Mutating a minibinder against CtsR

The surface covered by this binder was a mostly helical patch of CtsR, a transcriptional regulator from Staphylococcaceae. Picture an exposed tyrosine with methionine and valine beside it, a rim of polar side chains, and several positive charges, one on a nearby loop.

Here is the target sequence: MHNMSDIIEQYIKKLFEDTNEDVVEIRRTNIAQRFDCVPSQLNYVIKTRFTNEHGYEIESKRGGGGYIRITKIENKDETGYINHLLQLVGPSISQQQAYYIVDGLLDKSYINEREAKMIYAVIDRETLKMDILSRDIIRANIIKRLLHVINYY

And here is the starting binder, 65 residues long: HLTEKEIDELFMKRAYTADAFFAENGMGDFFEDDENEYAFYDMMRELIQNGGDEEELLEKFEEFL

Here is the predicted structure of the unmutated complex.
Amino acid sequence: MHNMSDIIEQYIKKLFEDTNEDVVEIRRTNIAQRFDCVPSQLNYVIKTRFTNEHGYEIESKRGGGGYIRITKIENKDETGYINHLLQLVGPSISQQQAYYIVDGLLDKSYINEREAKMIYAVIDRETLKMDILSRDIIRANIIKRLLHVINYY
Amino acid sequence: HLTEKEIDELFMKRAYTADAFFAENGMGDFFEDDENEYAFYDMMRELIQNGGDEEELLEKFEEFL
């Protein structure tokens, strides 16, 4: 199922594919005209689909001549994507942040769709039925263990 | 509770309404300010998760004026 958020996300990801580069620069007005969307809708898509956890860095300049520059965090650098994620995971992690990490792992083919669905179910608050602080600590430990397994040959 | 896709769709629909509201009140550049965007995002997520309706939505928009 594809909603407007999915359509905009797929368009931006296709720009990366078409150029075969790690950086894409888009103009806010071009996206608004192409998808008939408003500024807050585009901002939402960028904020939720192109996070550090998903493997992206965002640079933006506001205004009518403004742009959004999206840079991939690639495994080619000396720290690697998985090591970057290990640094992002602290002693505790929210469900939303953890879901973004799993999204990124799936997008970069570190895990398949079935594995992602299993992990979402394991880290969900309805599975980890305990107080918020304990739940977020355990969730962080689960994610760290998964990242270590993925990073280990 | 709502799925991530349901949250996306609701957010996108209400965001469209917010842009129209701010434009009608002389604040068409509201979302060009990062602090406004962050405050709006946080408010909207909380409203959606608490099941707030359109009347509550409009009241929250007026708080930004």
């Amino acid at each position: 199922m594809h909603n407007m958020s999915d359509i905009i996300e797929q368009y931006i990801k296709k720009l990366f594919e078409d150029t075969n580069e790690d950086v894409v620069e888009i103009r806010r007005t071009n996206i608004a005209q192409r998808f008939d969307c408003v500024p807050s809708q585009l901002n939402y898509v960028i904020k939720t689909r192109f996070t550090n956890e998903h493997g992206y860095e965002i640079e933006s300049k506001r205004g009518g001549g403004g742009y959004i520059r999206i840079t991939k965090i690639e495994n080619k650098d000396e720290t690697g994507y998985i090591n970057h994620l290990l640094q992002l995971v602290g002693p505790s992690i929210s469900q939303q942040q953890a879901y973004y990490i799993v999204d990124g792992l799936l997008d970069k083919s570190y895990i398949n769709e079935r594995e992602a669905k299993m992990i979402y179910a394991v880290i969900d608050r309805e599975t980890l039925k305990m107080d918020i602080l304990s739940r977020d600590i355990i969730r962080a430990n689960i994610i760290k263990r998964l990242l270590h397994v993925i990073n280990y040959y | 509770h709502l799925t991530e896709k349901e949250i996306d769709e609701l957010f996108m629909k209400r965001a469209y309404t917010a842009d129209a509201f701010f434009a009608e009140n002389g604040m068409g550049d509201f979302f060009e300010d990062d602090e406004n965007e962050y405050a709006f995002y946080d408010m909207m997520r909380e409203l959606i998760q608490n099941g707030g309706d359109e009347e509550e939505l409009l009241e929250k928009f007026e708080e930004f004026l």

Keep in mind that all the structures and binding outcomes here were computed, and none was measured.

The binder's first helix lay along target V38, S40, Q41 and Y44, while its second faced target N43, K47 and R62. Each mutant was built on the best design so far, the parent sequence, and compared with it.

1. A15S+D19H ranked lower than the starting design. Both positions in the first helix had held target S40: A15 through packing and a backbone hydrogen bond, D19 through hydrogen bonds to its side chain and backbone. Serine added polarity and histidine removed the carboxylate, so either could have disturbed that fit, but the mutant's placement was uncertain.

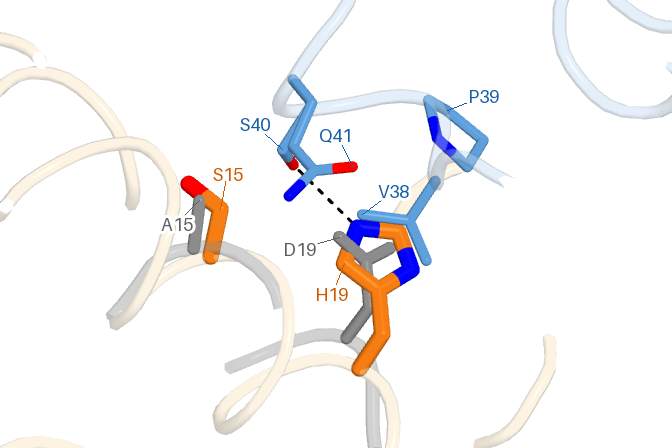
A15S and D19H beside target V38, P39, S40 and Q41, with old side chains gray, new ones orange and target residues blue. Throughout, dashed lines are the polar contacts of just the one model drawn; the text goes by what most predictions agree on, which may be fewer bonds.

2. M12T+E37A also ranked lower. Binder M12 had nestled among target M4, Q41, Y44 and V45, while E37, in the second helix, touched target N43 and paired with R62. No reliable complex emerged, though both shorter replacements plausibly fell short of those partners.

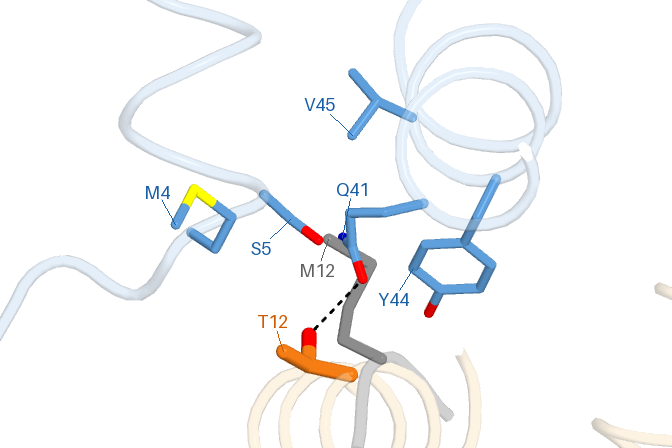
M12T among target M4, S5, Q41, Y44 and V45.

3. With D19E+R45Y, the design ranked far lower. Glutamate kept the charge of binder D19, but its extra carbon may have spoiled the hydrogen bonding to target S40. Binder R45 had only grazed target Q96, yet without a dependable structure the new tyrosine could not be cleared of blame.

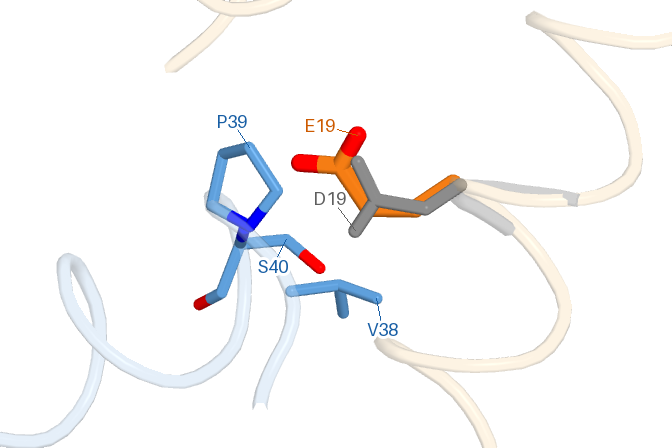
D19E, overlaid on the parent's pose, near target V38, P39 and S40.

4. Y16N+Y41W ranked lower than the parent sequence. Binder Y16 had rested against target V38 and Q41, and binder Y41 against target Y44, K47 and T48. One ring vanished and the other grew, so lost packing and crowding were both possible; the new contacts remained unresolved.

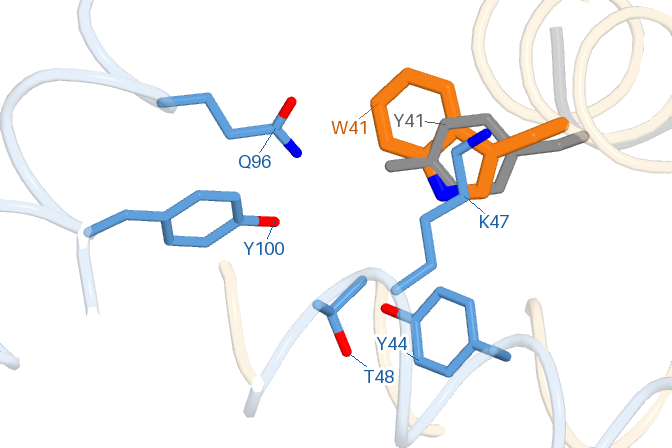
Y41W with target Y44, K47, T48, Q96 and Y100.

5. Y16V+Y38D ranked higher and became the parent sequence. Valine gave up most of the packing against target V38 and Q41. In the second helix, however, where Y38 had merely brushed target K47, D38 formed a salt bridge with it, and binder Y41 gained a hydrogen bond to target Q96. Charge pairing was an attractive explanation, although neither mutation was tested alone.

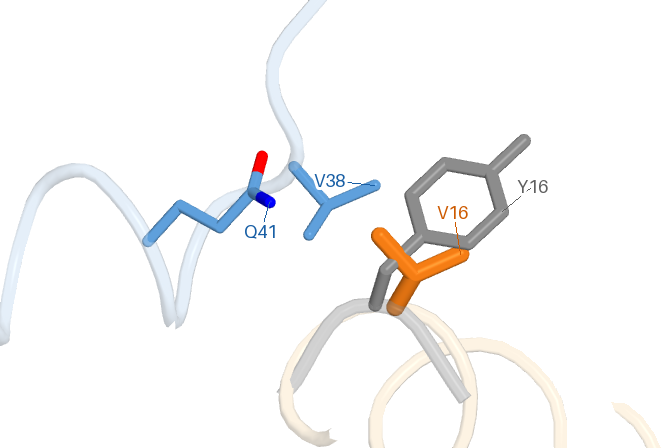
Y16V beside target V38 and Q41.

6. I7M+M12Q ranked far lower than this new parent. Binder I7 had hardly reached target Y44, whereas M12 sat amid target M4, S5, Q41, Y44 and V45. The mutant could not be placed reliably, perhaps because glutamine, though similar in length to methionine, brought a polar amide to a partly greasy site.

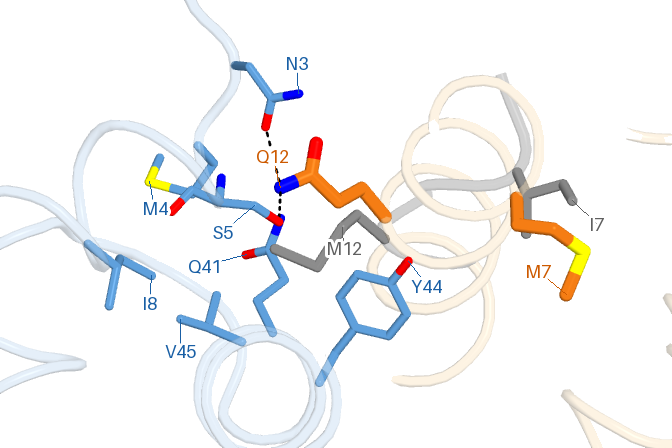
I7M and M12Q with target N3, M4, S5, I8, Q41, Y44 and V45.

7. Next came D8P+D38S, which ranked far lower. Binder D8 had hydrogen-bonded to target Y44 and paired with R49, just as binder D38 paired with target K47. Both negative charges disappeared, and proline may also have distorted the first helix. The prediction settled on no clear arrangement.

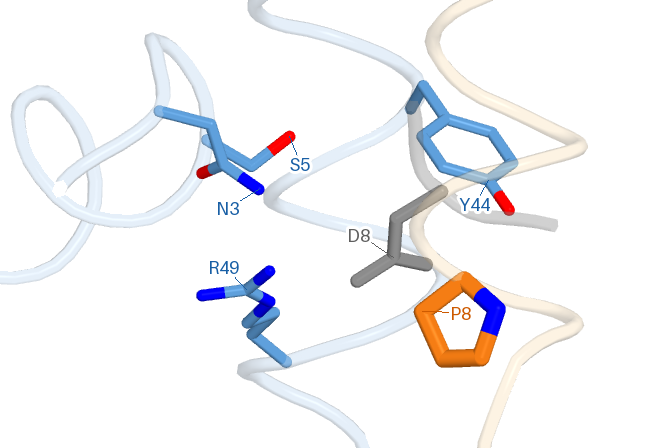
D8P near target N3, S5, Y44 and R49.

8. F11W+M12I ranked far lower too. Both binder residues had leaned on target Y44. The replacements were still hydrophobic, which suggested that shape mattered: tryptophan is bulkier than phenylalanine, and isoleucine branches near the backbone where methionine is slender. Their own contacts were too uncertain to read.

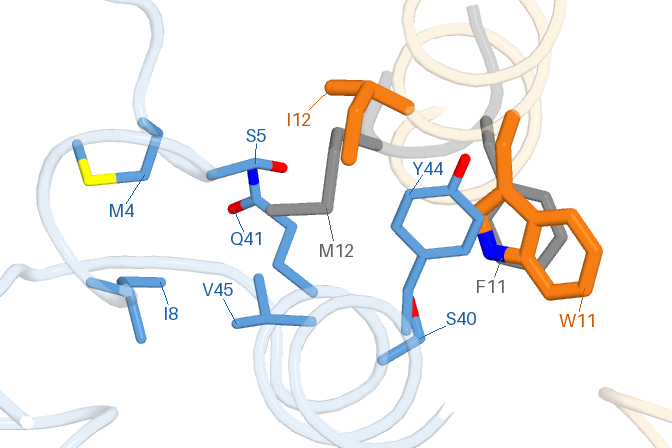
F11W and M12I with target M4, S5, I8, S40, Q41, Y44 and V45.

9. For D19T+F31Q, the ranking was far lower. Target S40 had been hydrogen-bonded by binder D19 and covered by F31 from the binder's loop. Losing the carboxylate, the ring or both probably loosened that enclosure, though there was no trustworthy structure to confirm it.

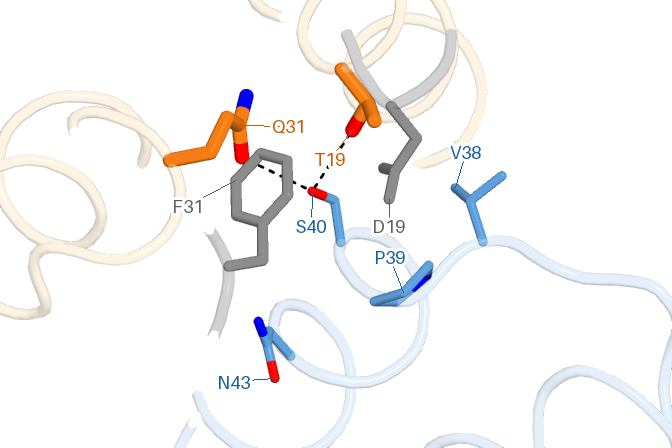
D19T and F31Q around target V38, P39, S40 and N43.

10. M12K+Y41F ranked far lower. Lysine introduced a charge where methionine had met target M4 and V45, and burying a charge is usually costly. Phenylalanine kept the ring of binder Y41 but lacked its hydroxyl, the likely link to target Q96. How this mutant sat remained unclear.

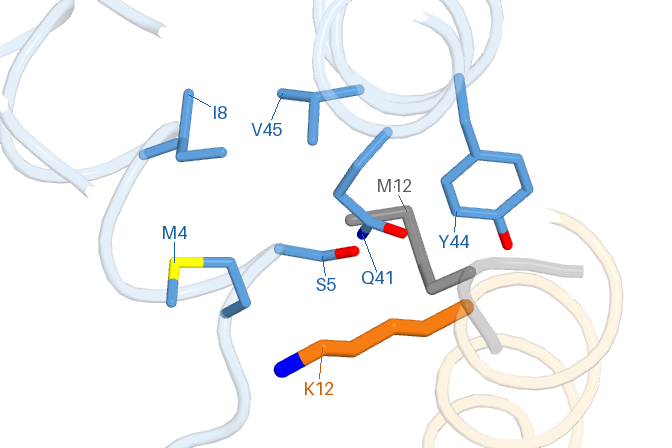
M12K among target M4, S5, I8, Q41, Y44 and V45.

11. D8K+Y41F likewise ranked far lower. The charge that had paired with target R49 was reversed, presumably inviting repulsion, and the binder found no convincing position. Because this mutant and the previous one shared Y41F, the missing hydroxyl could have contributed to both results.

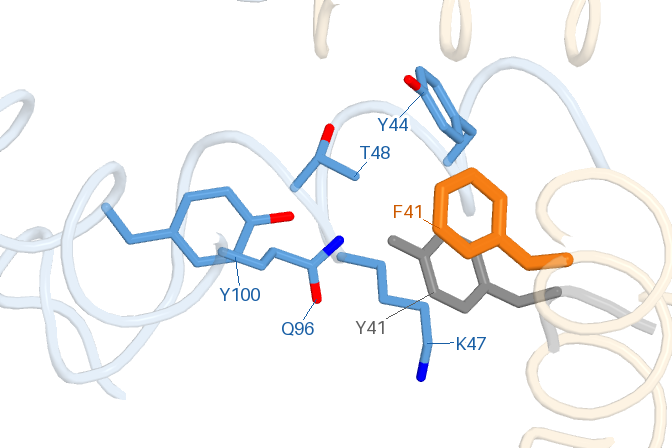
Y41F, overlaid on the parent's pose, with target Y44, K47, T48, Q96 and Y100.

12. A15H+R45Q left the design ranking far lower. Binder A15 had fitted closely against target S40, where an imidazole ring probably lacked room. Glutamine removed a charge at the fringe, near target Q96. With the complex poorly defined, crowding remained an inference.

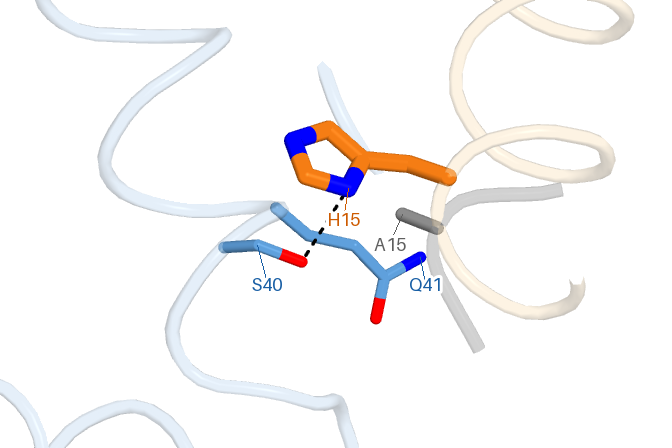
A15H beside target S40 and Q41.

13. M12Y+D19W ranked far lower. Large aromatics replaced both the flexible methionine next to target Y44 and the compact aspartate bonded to target S40. Their contacts could not be established, but the result agreed with earlier hints that both sites were selective about shape and chemistry.

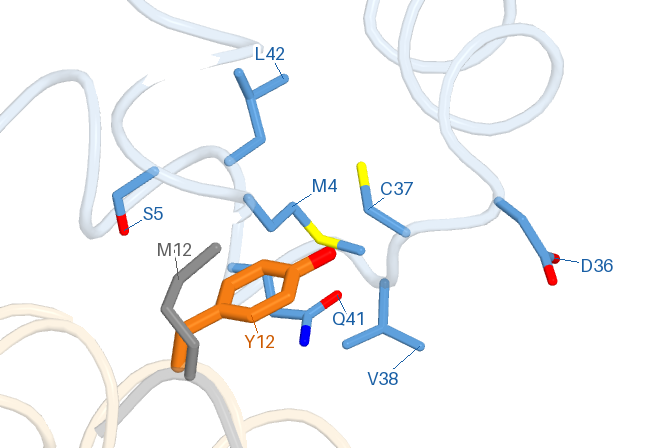
M12Y, overlaid on the parent's pose, with target M4, S5, D36, C37, V38, Q41 and L42.

14. E4H+Y41L ranked lower. In the first helix, H4 kept the contact with target Y99 and added a hydrogen bond to D103. Binder L41 still touched target Y44 and K47 but lost T48 and Q96, while binder R45 picked up target Q96 and Y100. Losing the tyrosine's reach may have outweighed those gains.

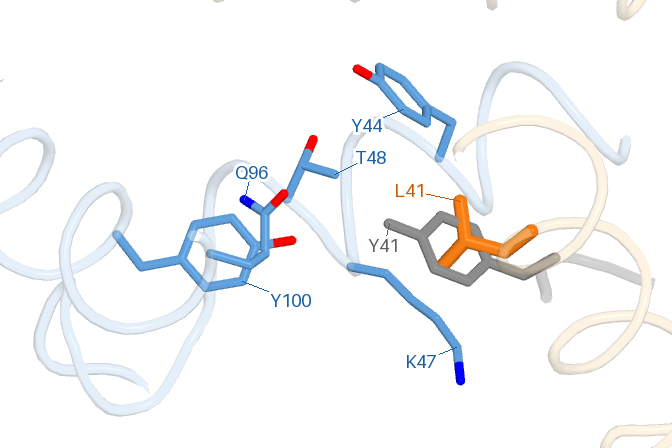
Y41L with target Y44, K47, T48, Q96 and Y100.

15. E37D+F61L ranked higher, and both mutations were carried forward. In the parent sequence, E37 had simply rested on target N43; the shorter D37 added a hydrogen bond to it and a salt bridge to target K47. The binder's loop engaged further too, with backbone-mediated hydrogen bonds from F31 to target N43 and from E32 to target G63, and D33 against target R62. Position 61, in the third helix, made no lasting target contact before or after, so contacts could not explain any part it played.

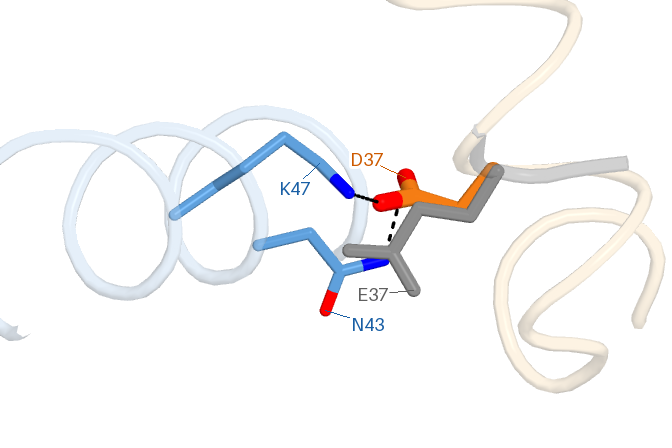
E37D beside target N43 and K47.

16. F31Y+D37E ranked lower than the updated parent. The restored glutamate touched target N43 but lost the hydrogen bond and the bridge to K47. Binder Y31 still covered target S40, while the loop lost its hydrogen bonds to target N43 and G63, and D33 let go of target R62. This reversal supported aspartate at position 37, although the added hydroxyl at 31 may have shared responsibility.

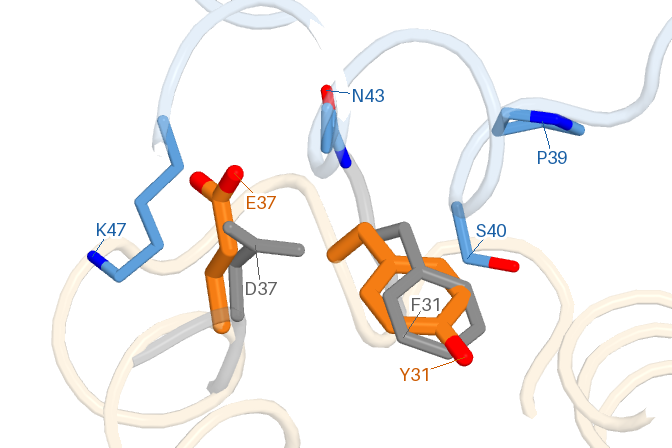
F31Y and D37E with target P39, S40, N43 and K47.

So the best design overall was mutant 15, carrying Y16V+E37D+Y38D+F61L. It ranked far higher than the start, and its interface was predicted with confidence.

Here is its sequence: HLTEKEIDELFMKRAVTADAFFAENGMGDFFEDDENDDAFYDMMRELIQNGGDEEELLEKLEEFL

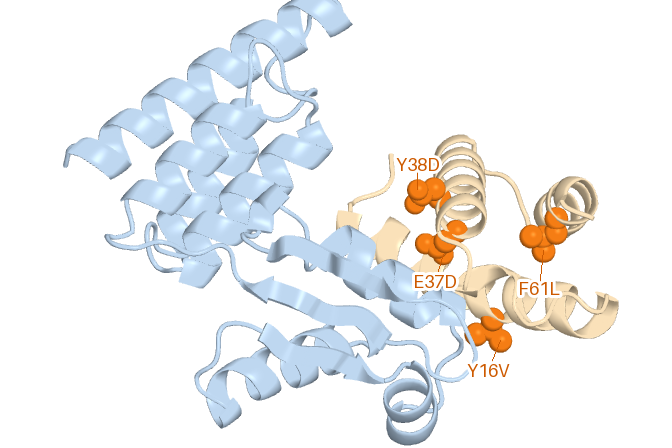
The final complex, with the target pale blue, the binder pale orange and side chains that differ from the start as orange spheres.

What, then, did this target want from a binder? Along the first helix, the predictions favored an acid at position 8 for target R49 and Y44, phenylalanine at 11 and flexible methionine at 12 around target Y44, and small alanine at 15 with aspartate at 19 against target S40. In the loop, they favored phenylalanine at 31, followed by acidic residues near target R62. In the second helix, they favored short acids at 37 and 38 for target K47, and tyrosine at 41, offering both a ring and a hydroxyl.

Since mutations came in pairs, these preferences were inferences. On that evidence, the things to avoid were polarity, branching or bulk at binder position 12, larger residues at 15, replacing D19 or Y41, and removing the acids facing target K47 and R49.